Q: Which surface of the target does this nanobody cover? The target is a YciI family protein from Bacteroidota.

Target: MKEFMLLIRTQGDHLAELSPEQQQQHLKKVMTYMGGLMQSGKLNSAQPLDMEGVIISGAAGKLKDGPFNETKEVIAGYFLVQANSLEEAIQIAKENPVFEDGTGARIEVRPIKVMEGING

Starting nanobody: QVQLQESGGGLVQAGGSLRLSCTVSGRIESIAAMGWFRQAAGKGREFVAAMHWSIDYTYHTDSVKGRFTISKDSAKNTMYLQMNSLKPEDTAVYYCAHWRNPFTFFNLNEVDNWGQGTQVTVSS

Here is the predicted structure of the unmutated complex.
Amino acid sequence: MKEFMLLIRTQGDHLAELSPEQQQQHLKKVMTYMGGLMQSGKLNSAQPLDMEGVIISGAAGKLKDGPFNETKEVIAGYFLVQANSLEEAIQIAKENPVFEDGTGARIEVRPIKVMEGING
Amino acid sequence: QVQLQESGGGLVQAGGSLRLSCTVSGRIESIAAMGWFRQAAGKGREFVAAMHWSIDYTYHTDSVKGRFTISKDSAKNTMYLQMNSLKPEDTAVYYCAHWRNPFTFFNLNEVDNWGQGTQVTVSS
Repeated sequence: MKEFMLLIRTQGDHLAELSPEQQQQHLKKVMTYMGGLMQSGKLNSAQPLDMEGVIISGAAGKLKDGPFNETKEVIAGYFLVQANSLEEAIQIAKENPVFEDGTGARIEVRPIKVMEGING
Repeated sequence: QVQLQESGGGLVQAGGSLRLSCTVSGRIESIAAMGWFRQAAGKGREFVAAMHWSIDYTYHTDSVKGRFTISKDSAKNTMYLQMNSLKPEDTAVYYCAHWRNPFTFFNLNEVDNWGQGTQVTVSS
């Protein structure tokens, strides 16, 4: 099996527009999704991310910090999953509850690069 | 500072029932989820069941589904594990656990606090 990063990209705080009841239903769906992946050995880690942050850019000796991207899209969290192929990882991503709320969410699916002698 | 104290372990015959309790004290407002793990002799801790502390959600691992039920009594700040149709394979030390982050709900490495453990022994 290989590792794949699933980056959850949302338009701002996607939960803020939901009613309290809808937020509870969303949380139940996420916990069920994670439980299924953990029991099948396919979930290595996951974390939500806060909406705030800083971008550091430039070169050594001239580094600068700045605000987040102006696009309104943020990374709301990630899942690090195990799958036998990119196709399987895509299917895992399609099952994520974030798509059920109609919020314009996107999931970026990226294989974890294997580097000889580091993670191998 | 959340403190967890388990009770209710003991010796029971196969097919019997036992109810574990976990009493919670301290900064209970910081709890998002609670759960049970177990550790058989010579093995690692394995997940048994969990519940969200404020919404109506519970989850049980497949090997105990239908036999074990996690629940709580909010008035007593106590979580329970009702264990029915016990099998010798259920013999283990049972630990209660809590999490402040519901997204790390099933991960034993992200547990914020553990109880001391209570022994359950199921004889044949």

A: It covers a helical face, where the target's hydrophobic Leu27, Val30, Met31, Met34 and Met38 lie alongside Lys28 and Gln39, and a neighbouring strand carrying Gln47 and Pro48. Every structure and effect on binding here is computed, not measured. Numbering is sequential along each chain and follows no antibody scheme.

Q: The first nanobody mutant has Tyr59Gln and Glu110Ile. Tyr59, in CDR2, rests on target Gly35 and hydrogen-bonds to its backbone; Glu110, in CDR3, grazes target Gln47. Which way does binding change?

A: Predicted binding deteriorates, so the start remains the working design. No reliable pose emerges. Losing a flat ring over the exposed glycine may matter, but either substitution could be responsible.

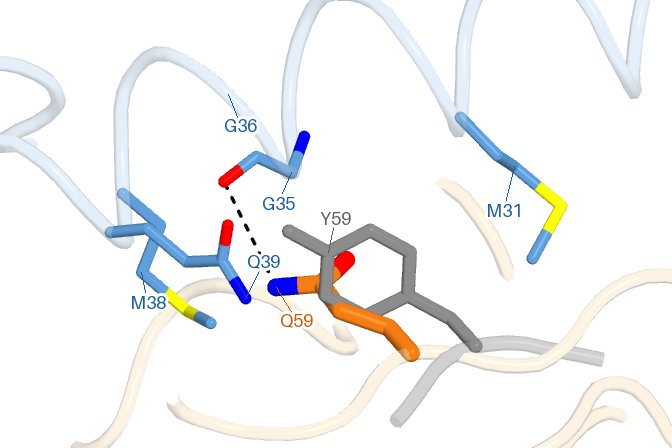
Binder Tyr59Gln near target Gly35 and Gln39, with the old side chain gray, the new one orange and target residues blue. These views use one predicted model apiece and draw its polar contacts as dashes; only those that persist from model to model count as bonds in the text.

Q: In CDR2, Asp56 makes a backbone hydrogen bond with target Lys28; in CDR3, Asn107 brushes target Met38. What happens with Asp56Glu and Asn107Val?

A: Binding is predicted to go down, and neither is kept. The mutant's placement is uncertain, and the old contacts offer no clear explanation.

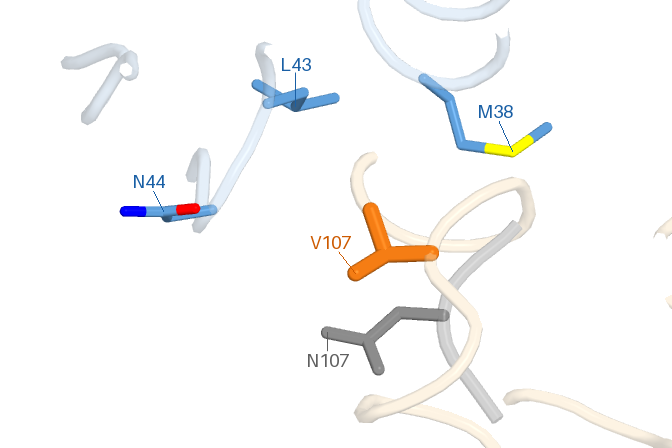
Binder Asn107Val near target Met38, Leu43 and Asn44.

Q: Suppose CDR3 acquires Phe103Tyr and Leu108Ile. Phe103 lies against target Val30 and Pro48, while Leu108 has no lasting contact. Where would binding move?

A: Upward, by the prediction, making this the working design. Tyr103 keeps both contacts and adds target Leu27, while Ile108 stays off the interface. That suggests better ring packing, although the substitutions are not separated.

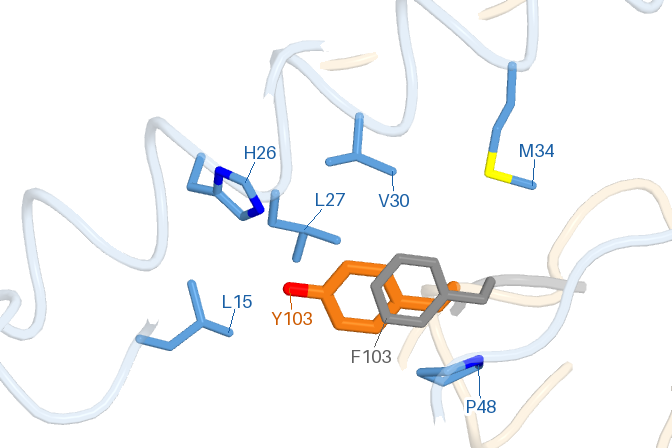
Binder Phe103Tyr near target Leu27, Val30 and Pro48.

Q: Are Tyr103Val and Phe106His bad news or good? Tyr103 has those contacts, and Phe106, also in CDR3, covers target Met34, Gly35 and Met38.

A: Very bad news for predicted binding, so both are dropped. No dependable pose remains. Valine probably cannot span the ring's patch, and polar histidine may sit poorly among methionines.

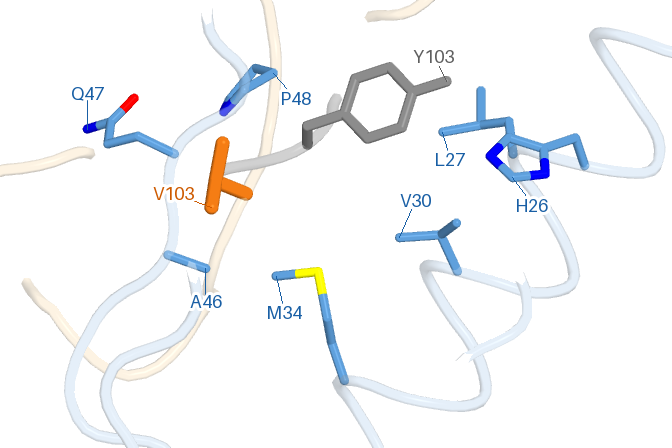
Binder Tyr103Val, laid onto the earlier pose, near target Leu27, Val30 and Pro48.

Q: How do Asp56Trp and Tyr103Val affect the bound state? They replace the backbone partner of target Lys28 and that same ring by Val30 and Pro48.

A: The modelled bound state is greatly destabilised, with no clear pose, and the working design stands. Both mutants carrying Val103 fall sharply, which points to a need for the ring without proving it.

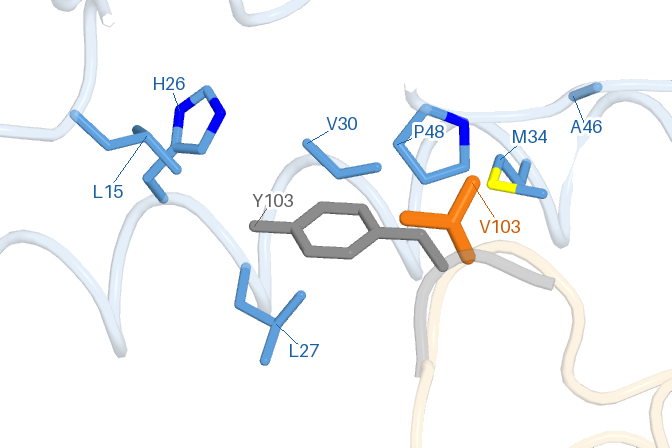
Binder Tyr103Val near target Leu27, Val30, Met34 and Pro48.

Q: Ala33, in CDR1, makes no consistent contact. Tyr57, in CDR2, lies on target Met31 and Thr32, hydrogen-bonding to the Met31 backbone. Are Ala33Val and Tyr57Phe likely to hurt the interaction?

A: No, they are predicted to help, and both join the working design. Val33 reaches target Met31, while Phe57 gives up the hydrogen bond and rests on Lys28 and Met31. Binder His52 loosens its packing. Valine's added hydrophobic contact may contribute, but the gain belongs to the pair.

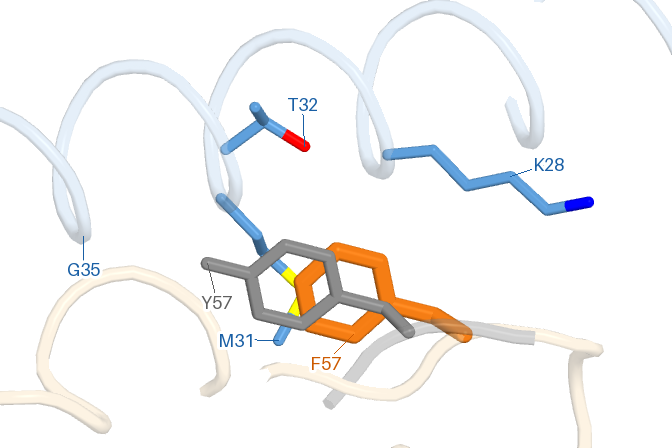
Binder Tyr57Phe near target Lys28, Met31 and Thr32.

Q: Which direction does binding take with Asp56Ala and Asn101Asp? Asp56 still has its backbone bond to target Lys28, and Asn101, in CDR3, now only skims target Gln47 and Pro48.

A: There is essentially no predicted change, so neither is adopted. Ala56 retains the bond, presumably because it needs no particular side chain, and Asp101 remains peripheral.

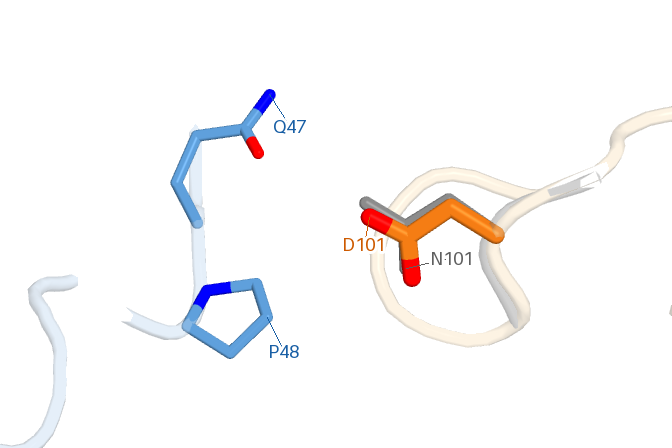
Binder Asn101Asp near target Gln47 and Pro48.

Q: Tyr59 now hydrogen-bonds to target Gln39 and the backbone of Gly35 and Gly36, while Pro102, in CDR3, meets target Leu27. What happens with Tyr59Thr and Pro102Trp?

A: Predicted binding stays about level, and the working design is unchanged. Thr59 hardly reaches Gln39, whereas Trp102 spreads over target Leu27, Val30, Met31 and Met34. Binder Tyr103 loses Leu27 and Val30, so gains and losses may cancel.

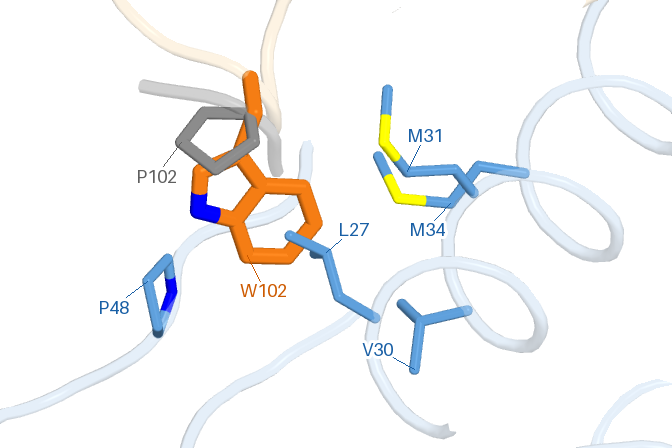
Binder Pro102Trp near target Leu27, Val30, Met31 and Met34.

Q: Suppose Tyr59Thr and Pro102Trp, replacing those same contacts, come with His52Arg. His52, in CDR2, lightly touches target Leu27 and Met31. Where would binding move?

A: Far downward in the prediction, so the mutant is discarded. It has no trustworthy pose. Since the other two substitutions are neutral together, Arg52 is implicated in this combination; a long, charged side chain probably fits badly against this hydrophobic patch.

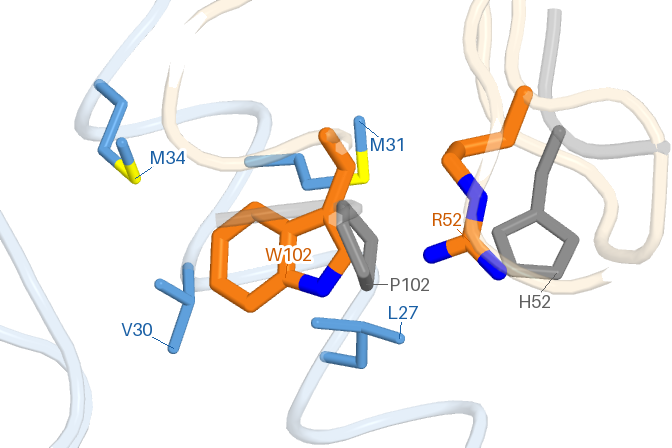
Binder Pro102Trp and His52Arg near target Leu27, Val30, Met31 and Met34.

Q: Ile55, in CDR2, nestles against target Gln24, Leu27 and Lys28, and Asn107 now grazes target Asn44. Are Ile55Gln and Asn107Ala bad news?

A: Yes, predicted binding is far worse, and neither is retained. Gln55 holds only Gln24, Ala107 has no stable contact, and binder Asp56 loses its backbone bond to Lys28. Isoleucine's branched hydrocarbon probably seats this loop better than a polar amide.

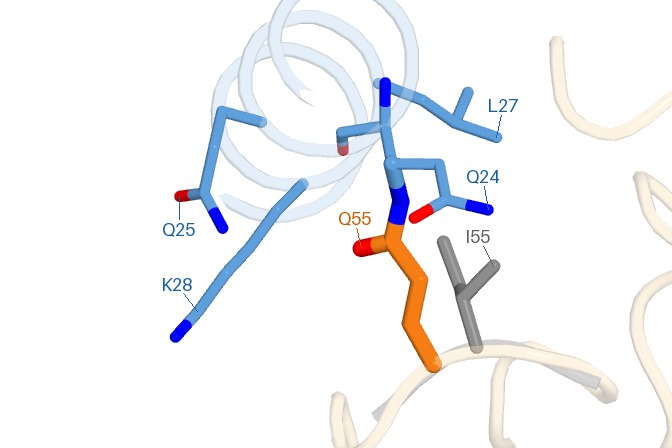
Binder Ile55Gln near target Gln24, Leu27 and Lys28.

Q: What is the impact of Phe57Leu and Tyr59Lys on the bound state? Phe57 covers target Lys28 and Met31, and Tyr59 engages Gly35, Gly36 and Gln39.

A: It is predicted to be strongly destabilised, so the working design stays. The mutant cannot be placed reliably, but removing both rings plausibly strips away much of CDR2's cover on the helix.

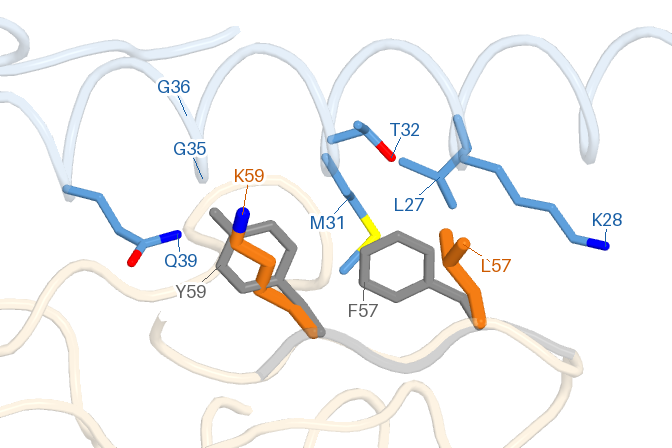
Binder Tyr59Lys and Phe57Leu, laid onto the earlier pose, near target Lys28, Met31, Gly35 and Gln39.

Q: Would Phe57Gly and Phe105Glu hurt the interaction? Both rings touch target Met31, with Phe57 also on Lys28 and CDR3's Phe105 on Met34.

A: Yes, they are expected to hurt it badly, and both are rejected. No convincing pose appears. Glycine removes a packing surface, and glutamate would put a charge against methionines; either could explain the fall.

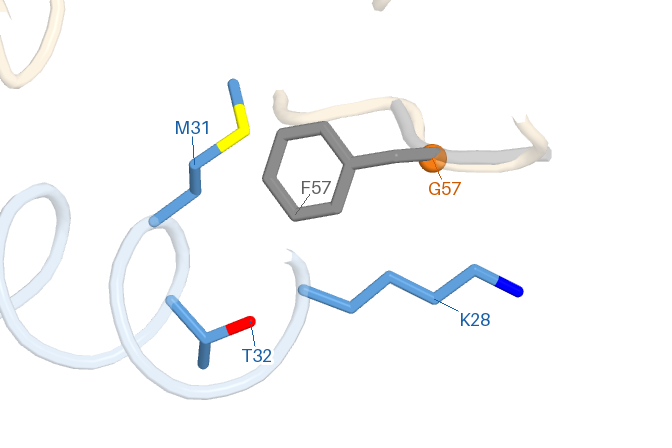
Binder Phe57Gly, laid onto the earlier pose, near target Lys28, Met31 and Thr32.

Q: Take Phe57Tyr, Phe106Gly and Glu110Arg. Phe57 sits on target Lys28 and Met31, Phe106 on Met34, Met38, Leu43 and Ala46, and Glu110 just reaches Gln47. Which way does binding change?

A: Predicted binding improves greatly, and this becomes the working design. Tyr57 regains its bond to the target's Met31 backbone, while Gly106 only brushes Met38 and Arg110 only Gln47. Elsewhere, binder Asp56 gains a salt bridge with Lys28, and Tyr103 reaches Gln47. Glycine may let CDR3 settle differently, but no single substitution can take the credit.

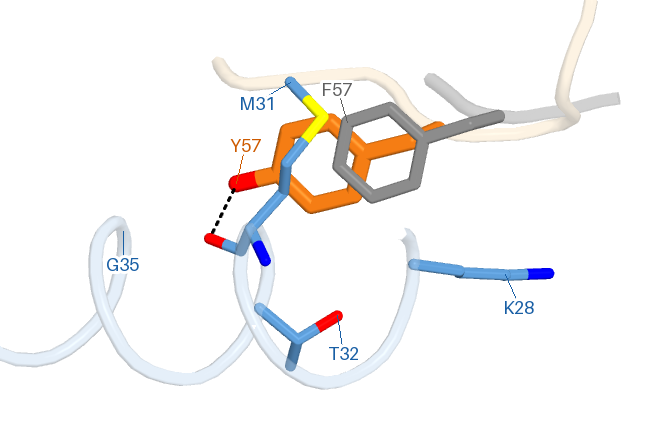
Binder Phe57Tyr near target Lys28, Met31 and Thr32.

Q: What happens with Val33Thr, Tyr57Phe and Arg100Pro? Val33 now just skims target Met31, Tyr57 bonds to its backbone, and Arg100, in CDR3, has no regular target partner.

A: Computed binding goes down, so none is carried forward. Thr33 still skims Met31, Phe57 lies on Met31 and Thr32 without the bond, and Pro100 stays clear. The missing hydroxyl or proline's constraint on the loop could be responsible.

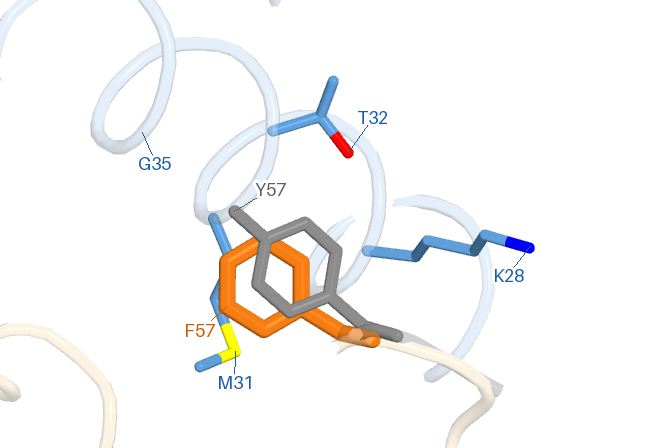
Binder Tyr57Phe near target Met31, Thr32 and Gly35.

Q: Suppose the working design acquires Asp56Ile, Asn101Ala and Phe105Gln. Asp56 pairs with target Lys28, Asn101 hydrogen-bonds to Gln47, and Phe105 lies among Met31, Met34 and Met38. Where would binding move?

A: Steeply downward, as modelled, so all are dropped. The pose is unresolved, but losing a salt bridge, a hydrogen bond and a central hydrophobic ring together is a plausible cause.

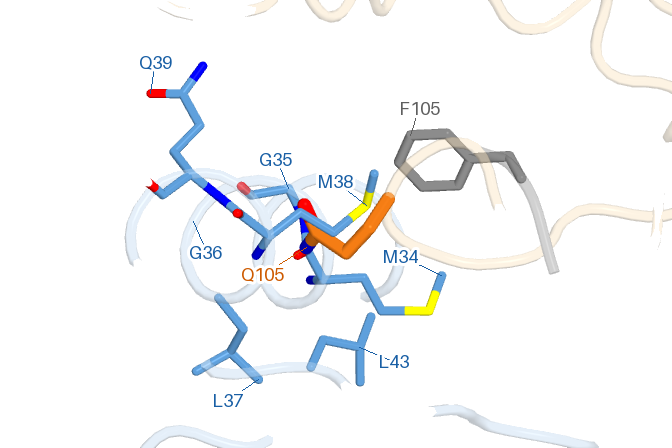
Binder Phe105Gln, laid onto the earlier pose, near target Met34, Gly35 and Met38.

Q: Are Tyr57Trp, Tyr59Gln and Pro102Trp bad news? Tyr57 contacts target Met31 and Thr32, Tyr59 covers Gly35, Met38 and Gln39, and Pro102 meets Leu27.

A: Yes, predicted binding is worse, and they are not kept. Trp57 hydrogen-bonds to target Thr32 and the Lys28 backbone, Gln59 bonds to the Thr32 backbone, and Trp102 covers the hydrophobic patch broadly. However, the Lys28 salt bridge disappears, as do hydrogen bonds from binder His60 and Asn101. Those losses may outweigh the new contacts.

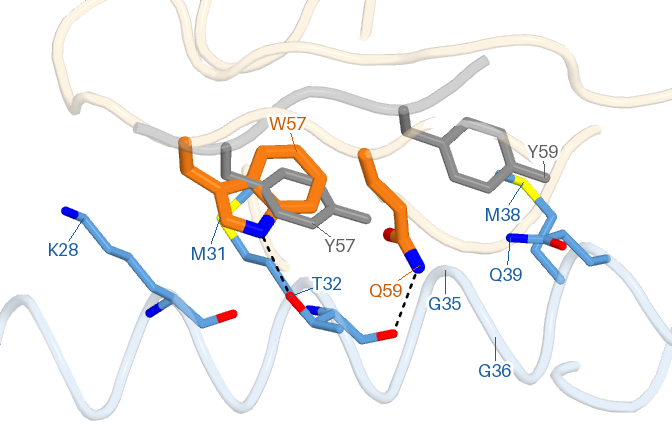
Binder Tyr59Gln and Tyr57Trp near target Lys28, Thr32, Gly35 and Gln39.

Q: Which design is best overall?

A: The one carrying Ala33Val, Phe103Tyr, Phe106Gly, Leu108Ile and Glu110Arg, with position 57 back to tyrosine. Its predicted binding is far better than the start's, and its interface is confidently modelled.

Final nanobody: QVQLQESGGGLVQAGGSLRLSCTVSGRIESIAVMGWFRQAAGKGREFVAAMHWSIDYTYHTDSVKGRFTISKDSAKNTMYLQMNSLKPEDTAVYYCAHWRNPYTFGNINRVDNWGQGTQVTVSS

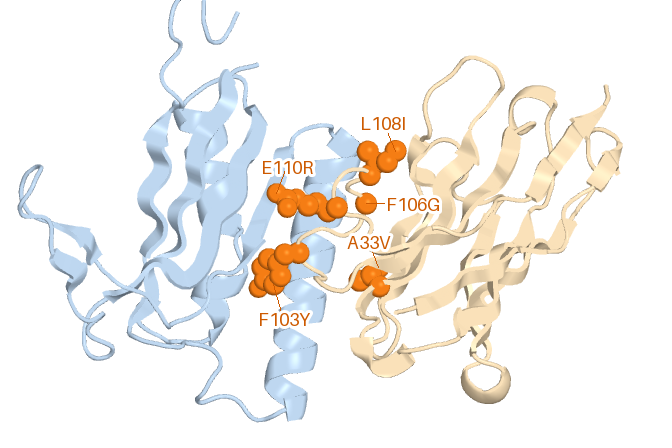
The final complex, with the target pale blue, the binder pale orange and side chains that differ from the start as orange spheres.

Q: What does this target want from a binder?

A: The predictions favour hydrophobic cover for the helix, edged with polar bonds. In CDR2, that means branched Ile55 against target Leu27, a ring at 57 over Met31, and Tyr59 over Gly35. Both tyrosine and phenylalanine appear at 57 in improved designs, with tyrosine adding a hydrogen bond. In CDR3, they favour Tyr103 by target Val30 and Pro48, and Phe105 among the methionines, while 106 can be tiny. Binder Asp56 and Asn101 supply polar links to Lys28 and Gln47, though an earlier design tolerates their replacement.

They disfavour arginine at 52, at least beside Trp102, polar residues at 55 or 105, and shrinking the rings at 57 or 103. Extra contact from tryptophan at 102 brings no predicted gain in any combination tried. Because substitutions always come in groups, these preferences remain inferences.